# Binding the strands and loops of a DUF1893 protein

A leucine on a strand of the DUF1893 domain-containing protein from Clostridiales bacterium offers a hydrophobic foothold, with valines, a proline and a loop bearing basic residues nearby. A helical minibinder of 76 residues meets this site with its third and fourth helices and its tail.

Target sequence: MRDLEIATERLKQSSHSLVIAKQGRILMSRQDGGIRPLFNTLSELGEDMRGSCVADKVIGKAAAALCVLGGVKGVYTPVMSRDAKGLLADNGIIHSTTLLVPGILNKDRSDLCPLEKLTADTDDYKDIYSIVKEFLGRPI

Starting binder: SELREALKRLGIDEEKLREVYREFARKNGMDPESEEFYELVAEEYVEHFDPNASPEENLAALMEVLEALKIYLNYQ

In silico complex, binder last:
Amino acid sequence: MRDLEIATERLKQSSHSLVIAKQGRILMSRQDGGIRPLFNTLSELGEDMRGSCVADKVIGKAAAALCVLGGVKGVYTPVMSRDAKGLLADNGIIHSTTLLVPGILNKDRSDLCPLEKLTADTDDYKDIYSIVKEFLGRPI
Amino acid sequence: SELREALKRLGIDEEKLREVYREFARKNGMDPESEEFYELVAEEYVEHFDPNASPEENLAALMEVLEALKIYLNYQ
Repeated sequence: MRDLEIATERLKQSSHSLVIAKQGRILMSRQDGGIRPLFNTLSELGEDMRGSCVADKVIGKAAAALCVLGGVKGVYTPVMSRDAKGLLADNGIIHSTTLLVPGILNKDRSDLCPLEKLTADTDDYKDIYSIVKEFLGRPI
Repeated sequence: SELREALKRLGIDEEKLREVYREFARKNGMDPESEEFYELVAEEYVEHFDPNASPEENLAALMEVLEALKIYLNYQ
């Protein structure tokens, strides 16, 4: 798939954490990590995101749900959680990874990251979107 | 173990694989004695290993898995 290859190569050859490609060109790329760049892209691109391919440095269940909502057709990540793989597969999204992991860890590696824990009990991507939106709105 | 048997079937030298993991872990501030992380790498390497590829191609595949582990452990 051409757009997936384009996004993947850009991700691997740069400091970018997120690359989105469609119709043979890069629509979006970001260098800041975490789920916020992908979340912001969903609203910024709107319908333009449909049929795109996403390469992201890490895709857990929450990121996978945002890809489903965006109408993404293909995903690559060097690191994919098992729940993310299941969600992408169940929604017919082509996906590829270098390392499949049980779950995304928090910073000190003592537990799952907060979004993994908050989304553990749902595979409804609309519920997951609401969880991510609320999570990103919390004061630090 | 099932992992050890898979490595033997593919002709992958487990002692050499462990040493590659340990050297990479030491260079990158990861626990060189972690059985959990070694097994993640080894299991994924079994999925990517091609007995018909050159040793250099298979080593490149292993290094990609190790770099992905580095991303995984440094993600926030």

All structures here are computer models, and every effect on binding is predicted from them rather than measured. Each step makes one or two substitutions in the incumbent, the best binder so far.

## Along the target strand

Step 1 makes Ala68Leu in helix 4, where the alanine rests against target Pro78, Thr98 and Leu99. If this substitution is made, the binder is predicted to bind far worse. No reliable bound arrangement emerges, probably because leucine overfills a space suited to a methyl group. Ala68 stays.

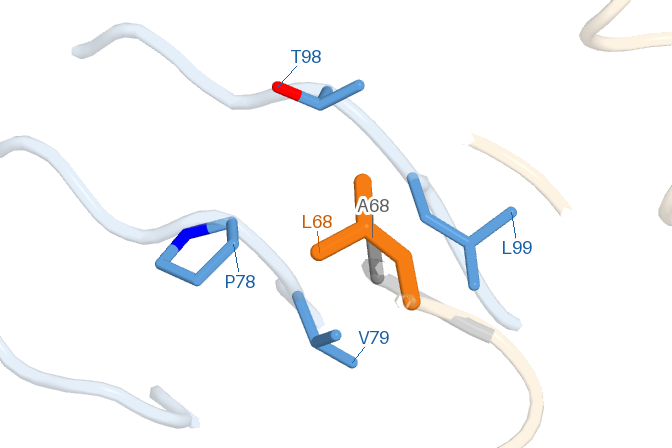
Ala68Leu, with the old side chain gray, the new one orange, and target Pro78, Val79, Thr98 and Leu99 blue. Throughout, dashed lines are the polar contacts of just the one model drawn; the text counts only contacts that most of the models share.

Step 2, His48Lys, replaces a helix 3 histidine that hydrogen-bonds to the backbone of target Thr98. The binder bearing it is predicted to stick better than the incumbent, and takes its place. Lysine lies against Thr98 without that bond, so its flexible chain may simply fit the strand better than a ring.

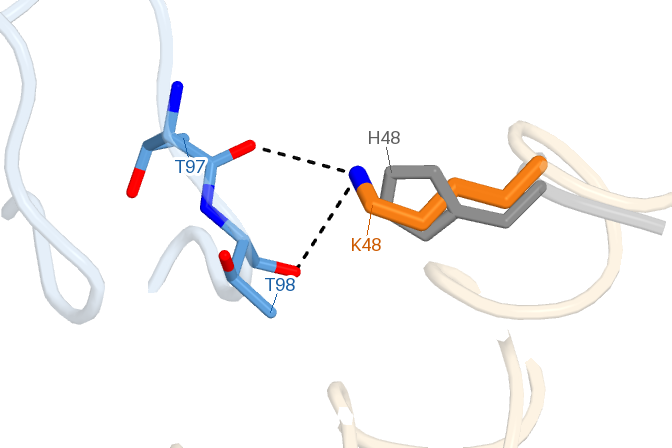
His48Lys beside target Thr97 and Thr98.

Step 3 combines Glu44Ala and Tyr72Lys. Glu44, in helix 3, touches target Thr98 and Leu99 and hydrogen-bonds to the Leu100 backbone. Tyr72, in helix 4, touches target Val79, Val101 and Leu105 and bonds to the Gly103 backbone. With both in place, predicted binding falls steeply, and they are discarded. Alanine hardly reaches the strand, while lysine lies against target Val79, Leu99 and Val101. Both backbone bonds vanish and a charge meets hydrophobic surface, so either substitution could be responsible.

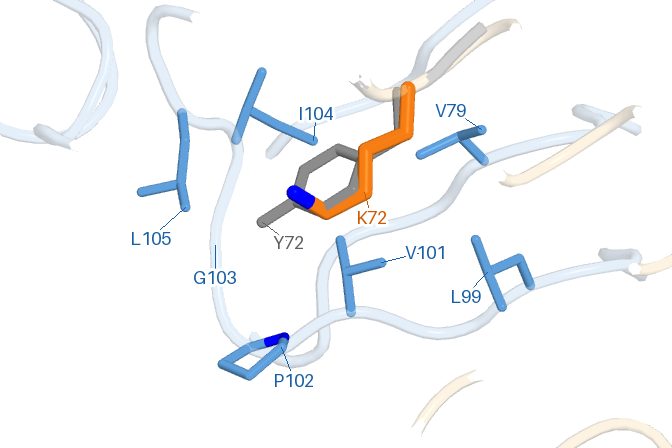
Tyr72Lys among target Val79, Leu99, Val101, Gly103 and Leu105.

## Around the target's Pro78 and Leu99

Step 4 pairs Leu40Ile, at a helix 3 residue grazing target Leu99 through Pro102, with Ala68Asp, at the alanine against target Pro78, Thr98 and Leu99. Carrying both, the binder is expected to bind far worse than the incumbent, which stands. No dependable complex is found. Burying aspartate's charge is the likely cost, although isoleucine may contribute.

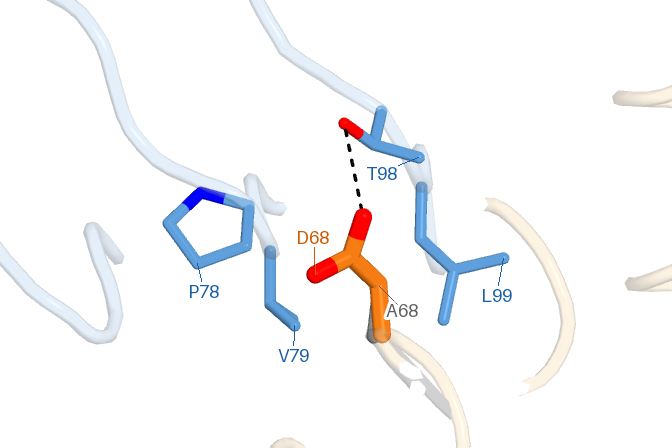
Ala68Asp facing target Pro78, Val79, Thr98 and Leu99.

Step 5 makes Leu69Ile and Ile71Phe in helix 4, where Leu69 contacts target Leu99 and Ile71 contacts target Pro78 and Val79. Predicted binding under this pair is severely impaired, and neither is kept. The binder cannot be placed with confidence; altered branching at 69 or extra bulk at 71 may stop the helix from seating.

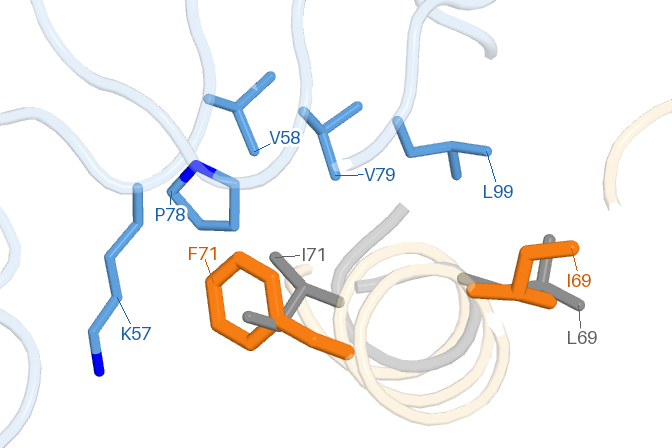
Leu69Ile and Ile71Phe near target Pro78, Val79 and Leu99.

## Helix 3 and the binder's loops

Step 6 joins Glu44Phe, at the glutamate bonded to target Leu100, with Tyr75Ser, at a tail residue covering target Gly34, Val58 and Ile104. Together they seem to diminish predicted affinity greatly, and are dropped. Phenylalanine touches target Leu99 but cannot make the backbone bond, and serine only skims target Leu105 through Lys107. Either loss could matter.

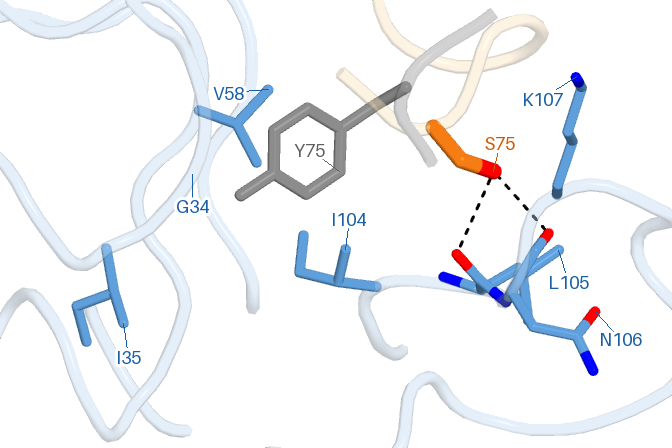
Tyr75Ser with target Gly34, Val58 and Ile104 through Lys107.

Step 7 tries Glu44Arg at the same strand contact, with Ile71Leu over target Pro78 and Val79. If both are made, the binder is predicted to bind worse, so the incumbent remains. Arginine bonds to the backbone of target Thr97 and Thr98 instead of Leu100; leucine keeps the old contacts and adds target Lys57. Binder Lys48 leaves target Thr98 and binder Tyr75 leaves target Ile104, suggesting an unfavorable shift in seating.

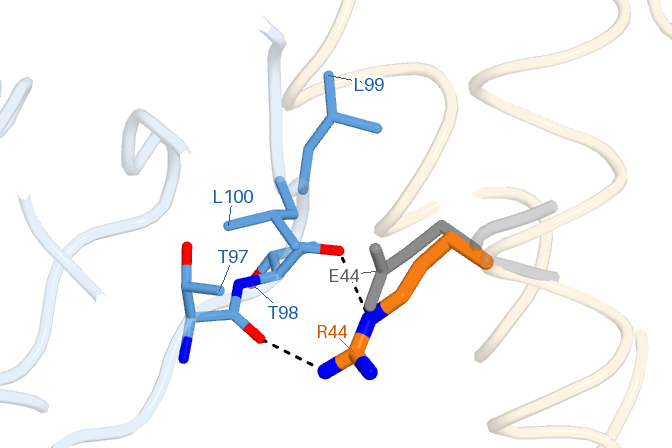
Glu44Arg alongside target Thr97 through Leu100.

Step 8 makes Glu44Asn, again beside target Thr98 through Leu100, and Phe49Tyr, at a loop residue with no lasting target contact. The binder bearing them is predicted to stick better and becomes the incumbent. Asparagine keeps the Leu99 contact and Leu100 bond, binder Leu40 and Tyr72 settle onto target Leu99, and Tyr49 remains unengaged. A shorter, neutral residue at 44 may allow a closer approach, though the two effects are not separated.

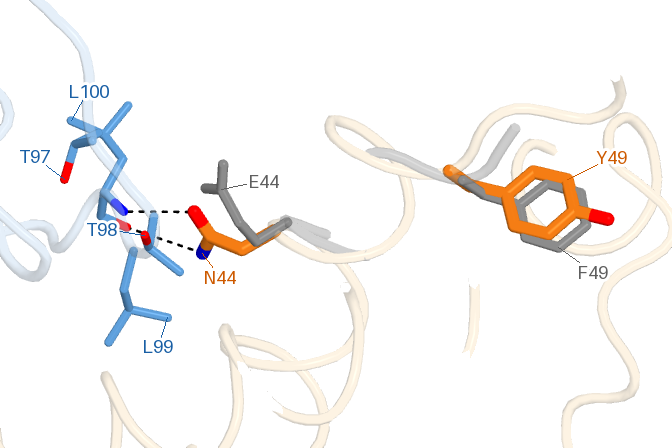
Glu44Asn and Phe49Tyr with target Thr97 through Leu100.

Step 9 combines Leu40Val and Val65Thr. Leu40 now rests on target Leu99 and Val101, while Val65, in helix 4, grazes target Thr98 and Leu99. With these in place, predicted binding stays about level, and the incumbent is retained. Val40 touches target Leu99 and Pro102, and Thr65 remains marginal. New contacts elsewhere, including binder Phe37 on target Leu105, may offset the lost hydrophobic surface.

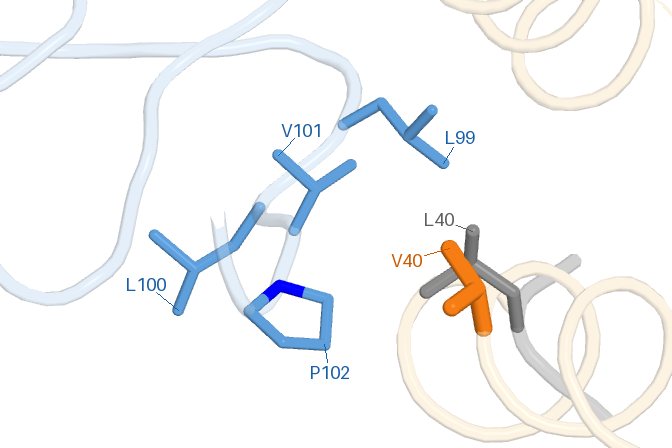
Leu40Val beside target Leu99 through Pro102.

## Along the target loop beyond Val101

Step 10, Gln76Trp, changes the binder's terminal residue, which brushes target Lys107. Carrying it, the binder is expected to bind much like the incumbent, which stays. Tryptophan bonds to the backbone of target Leu105 and lies against Asn106 and Lys107, but these added contacts bring no evident benefit.

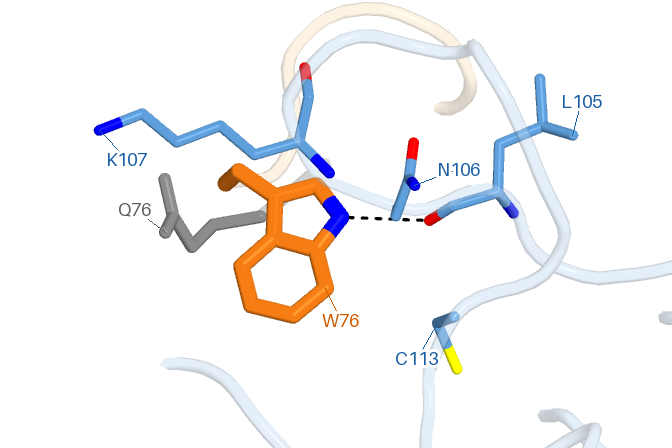
Gln76Trp near target Leu105, Asn106 and Lys107.

Step 11, Leu40Phe, enlarges the residue on target Leu99 and Val101. Predicted binding under this substitution is badly impaired, so leucine remains. Phenylalanine keeps both contacts and adds target Pro102. The contacts do not explain the loss, though a rigid ring might crowd the interface.

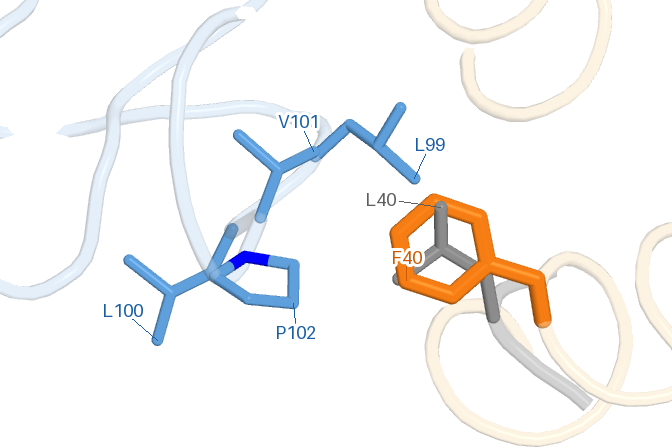
Leu40Phe against target Leu99 through Pro102.

Step 12, Tyr75Arg, replaces the ring lying on target Val58 and Ile104. It seems to leave predicted affinity intact, but is not adopted. Arginine trades that packing for a hydrogen bond to the target Leu105 backbone, apparently a roughly even exchange.

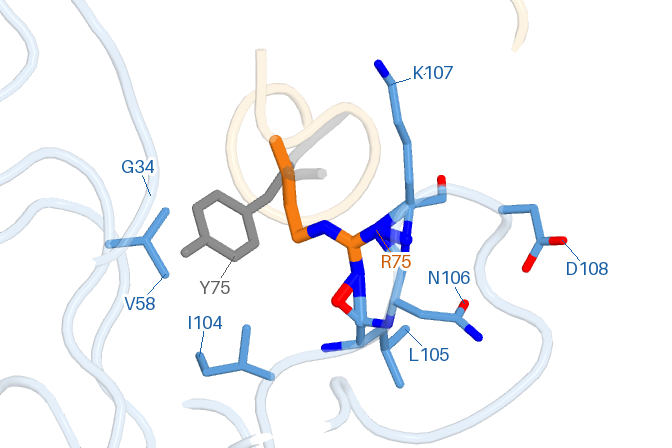
Tyr75Arg with target Val58, Ile104 and Leu105.

Step 13, Tyr72Glu, removes the tyrosine that spans target Val79, Leu99, Val101 and Leu105 and bonds to Gly103. If it is made, the binder is predicted to bind far worse, so Tyr72 stays. Glutamate touches target Val79 and bonds to the Leu105 backbone, but the remaining packing disappears. Like lysine in step 3, a charged chain is probably a poor cover for this hydrophobic patch.

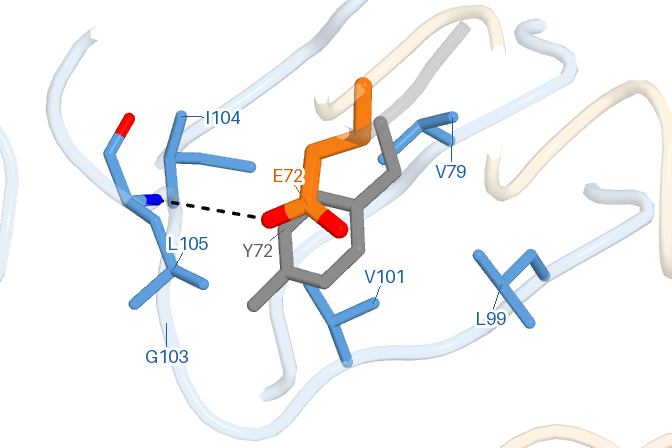
Tyr72Glu among target Val79, Leu99, Val101, Gly103 and Leu105.

Step 14, Gln76Arg, returns to the glutamine that skims target Lys107. The binder bearing it is predicted to stick about as well as the incumbent, which is kept. Arginine rests more fully against Lys107, but contacts at a presumably mobile chain end may be worth little.

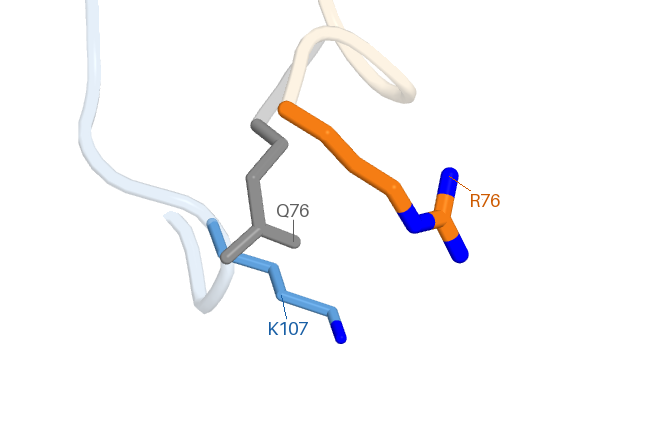
Gln76Arg beside target Lys107.

## Across the faces of helices 3 and 4

Step 15 pairs Phe37Leu, at a helix 3 residue lacking a consistent target contact, with Val65Ile, at the valine grazing target Thr98 and Leu99. With both in place, predicted binding rises, giving a new incumbent. Neither residue gains contacts, although binder Lys48 now bonds to the target Thr97 backbone. Subtle repacking of the helices is plausible, but neither substitution can be credited alone.

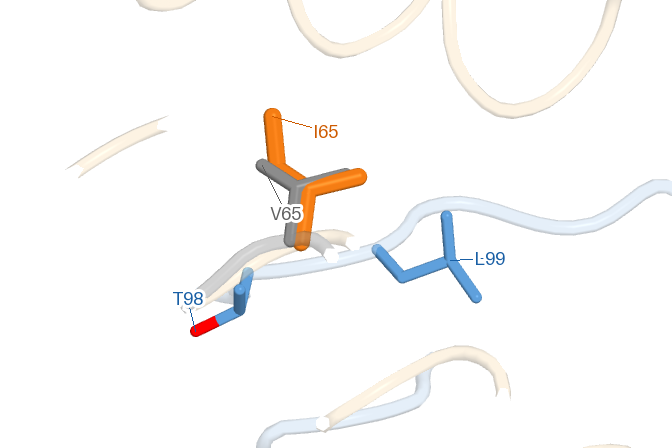
Val65Ile near target Thr98 and Leu99.

Step 16, Ile71Lys, changes the residue on target Pro78 and Val79. Carrying it, the binder is expected to bind far worse, and isoleucine stays. Lysine finds no stable partner, and binder Ala68 loses target Pro78 and Leu99. Hydrophobic packing at 71 probably helps hold this stretch of helix down.

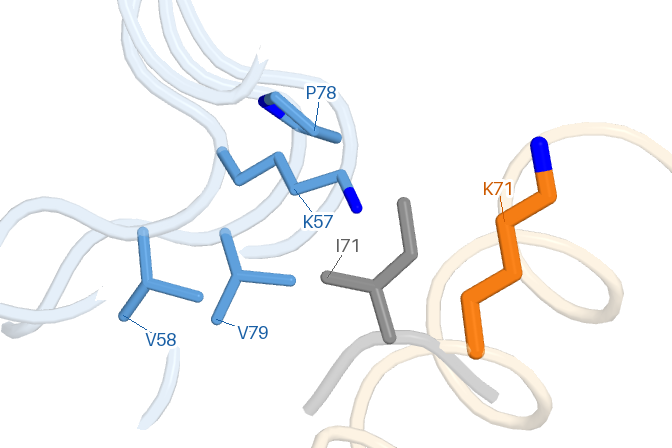
Ile71Lys facing target Lys57, Val58, Pro78 and Val79.

Step 17 makes Glu64Asn, at a helix 4 residue just reaching target Thr98, and Gln76Asp, at the glutamine now resting on target Lys107. Predicted binding under the pair is preserved, and the incumbent stands. Both new residues only graze those partners, suggesting that these peripheral contacts contribute little.

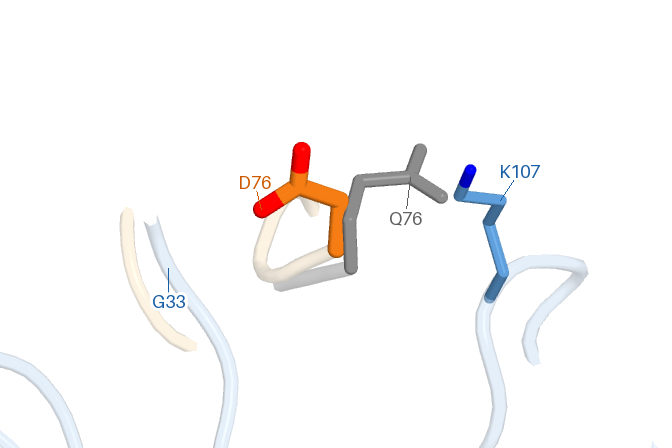
Gln76Asp with target Gly33 and Lys107.

Step 18, Asn44Gln, adds a methylene to the residue that touches target Leu99 and bonds to Leu100. It seems to diminish predicted affinity sharply, so asparagine is kept. Glutamine retains both interactions and adds target Thr98, but binder Tyr72 loses target Leu99 and binder Tyr75 loses target Gly34. Because both side chains are neutral amides, length is the likely cause, consistent with step 8.

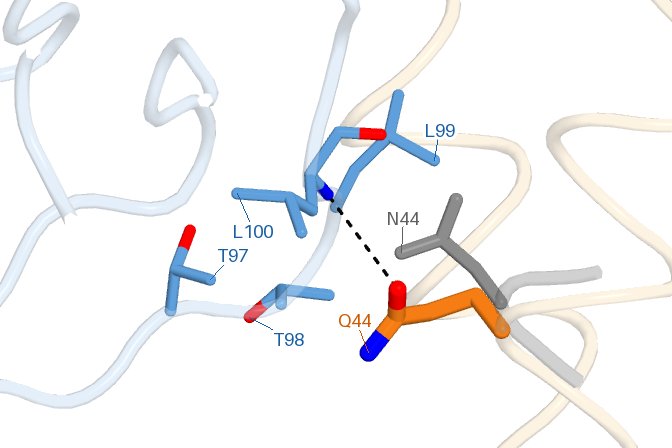
Asn44Gln alongside target Thr97 through Leu100.

Step 19, Ile65Thr, puts a smaller, polar residue where isoleucine brushes target Thr98 and Leu99. If it is made, the binder is predicted to bind worse, so isoleucine remains. Threonine touches just as lightly, while binder Glu64 gains target Thr98 and binder Glu43 loses its salt bridge to target Arg82. The effect is probably indirect and dependent on context, since threonine was tolerated in place of valine in step 9.

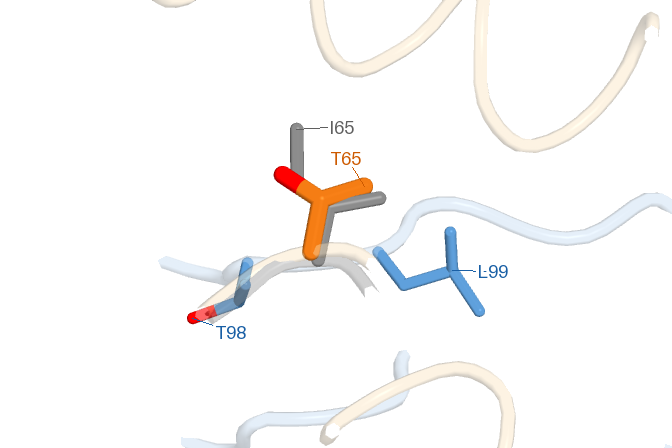
Ile65Thr near target Thr98 and Leu99.

## The whole interface

The best design is the incumbent from step 15, carrying Phe37Leu, Glu44Asn, His48Lys, Phe49Tyr and Val65Ile. It is predicted to bind far better than the starting binder, with a confidently modelled interface.

Final binder: SELREALKRLGIDEEKLREVYREFARKNGMDPESEELYELVAENYVEKYDPNASPEENLAALMEILEALKIYLNYQ

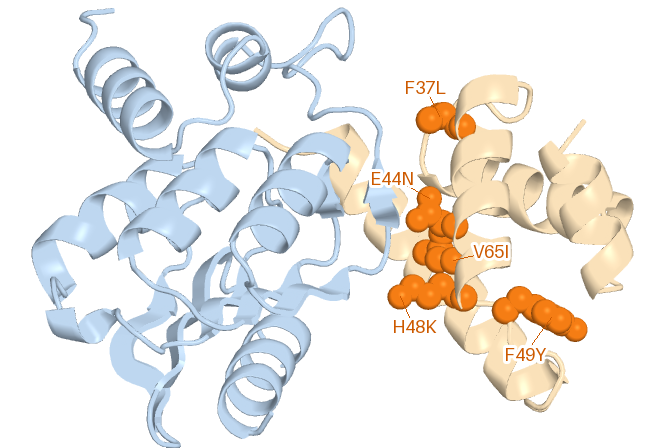
The final complex, with the target pale blue, the binder pale orange and side chains that differ from the start as orange spheres.

The predictions favor a close hydrophobic fit around target Leu99, Pro78, Val79 and Val101. The binder supplies it with a tiny Ala68, aliphatic Leu40, Leu69 and Ile71, and Tyr72, which covers the patch and bonds to the target Gly103 backbone. Along the target strand, they favor a short amide at binder position 44 and lysine at 48, both bonding to backbone, with isoleucine preferred over threonine at 65. Binder positions 64 and 76 appear permissive, and 75 accepts tyrosine or arginine.

The predictions disfavor extra bulk at binder positions 68 and 40, charge at 71, 72 and probably 68, and a longer amide at 44. Added contacts alone do not promise better predicted binding: a side chain has to fit while letting its neighbors keep their places.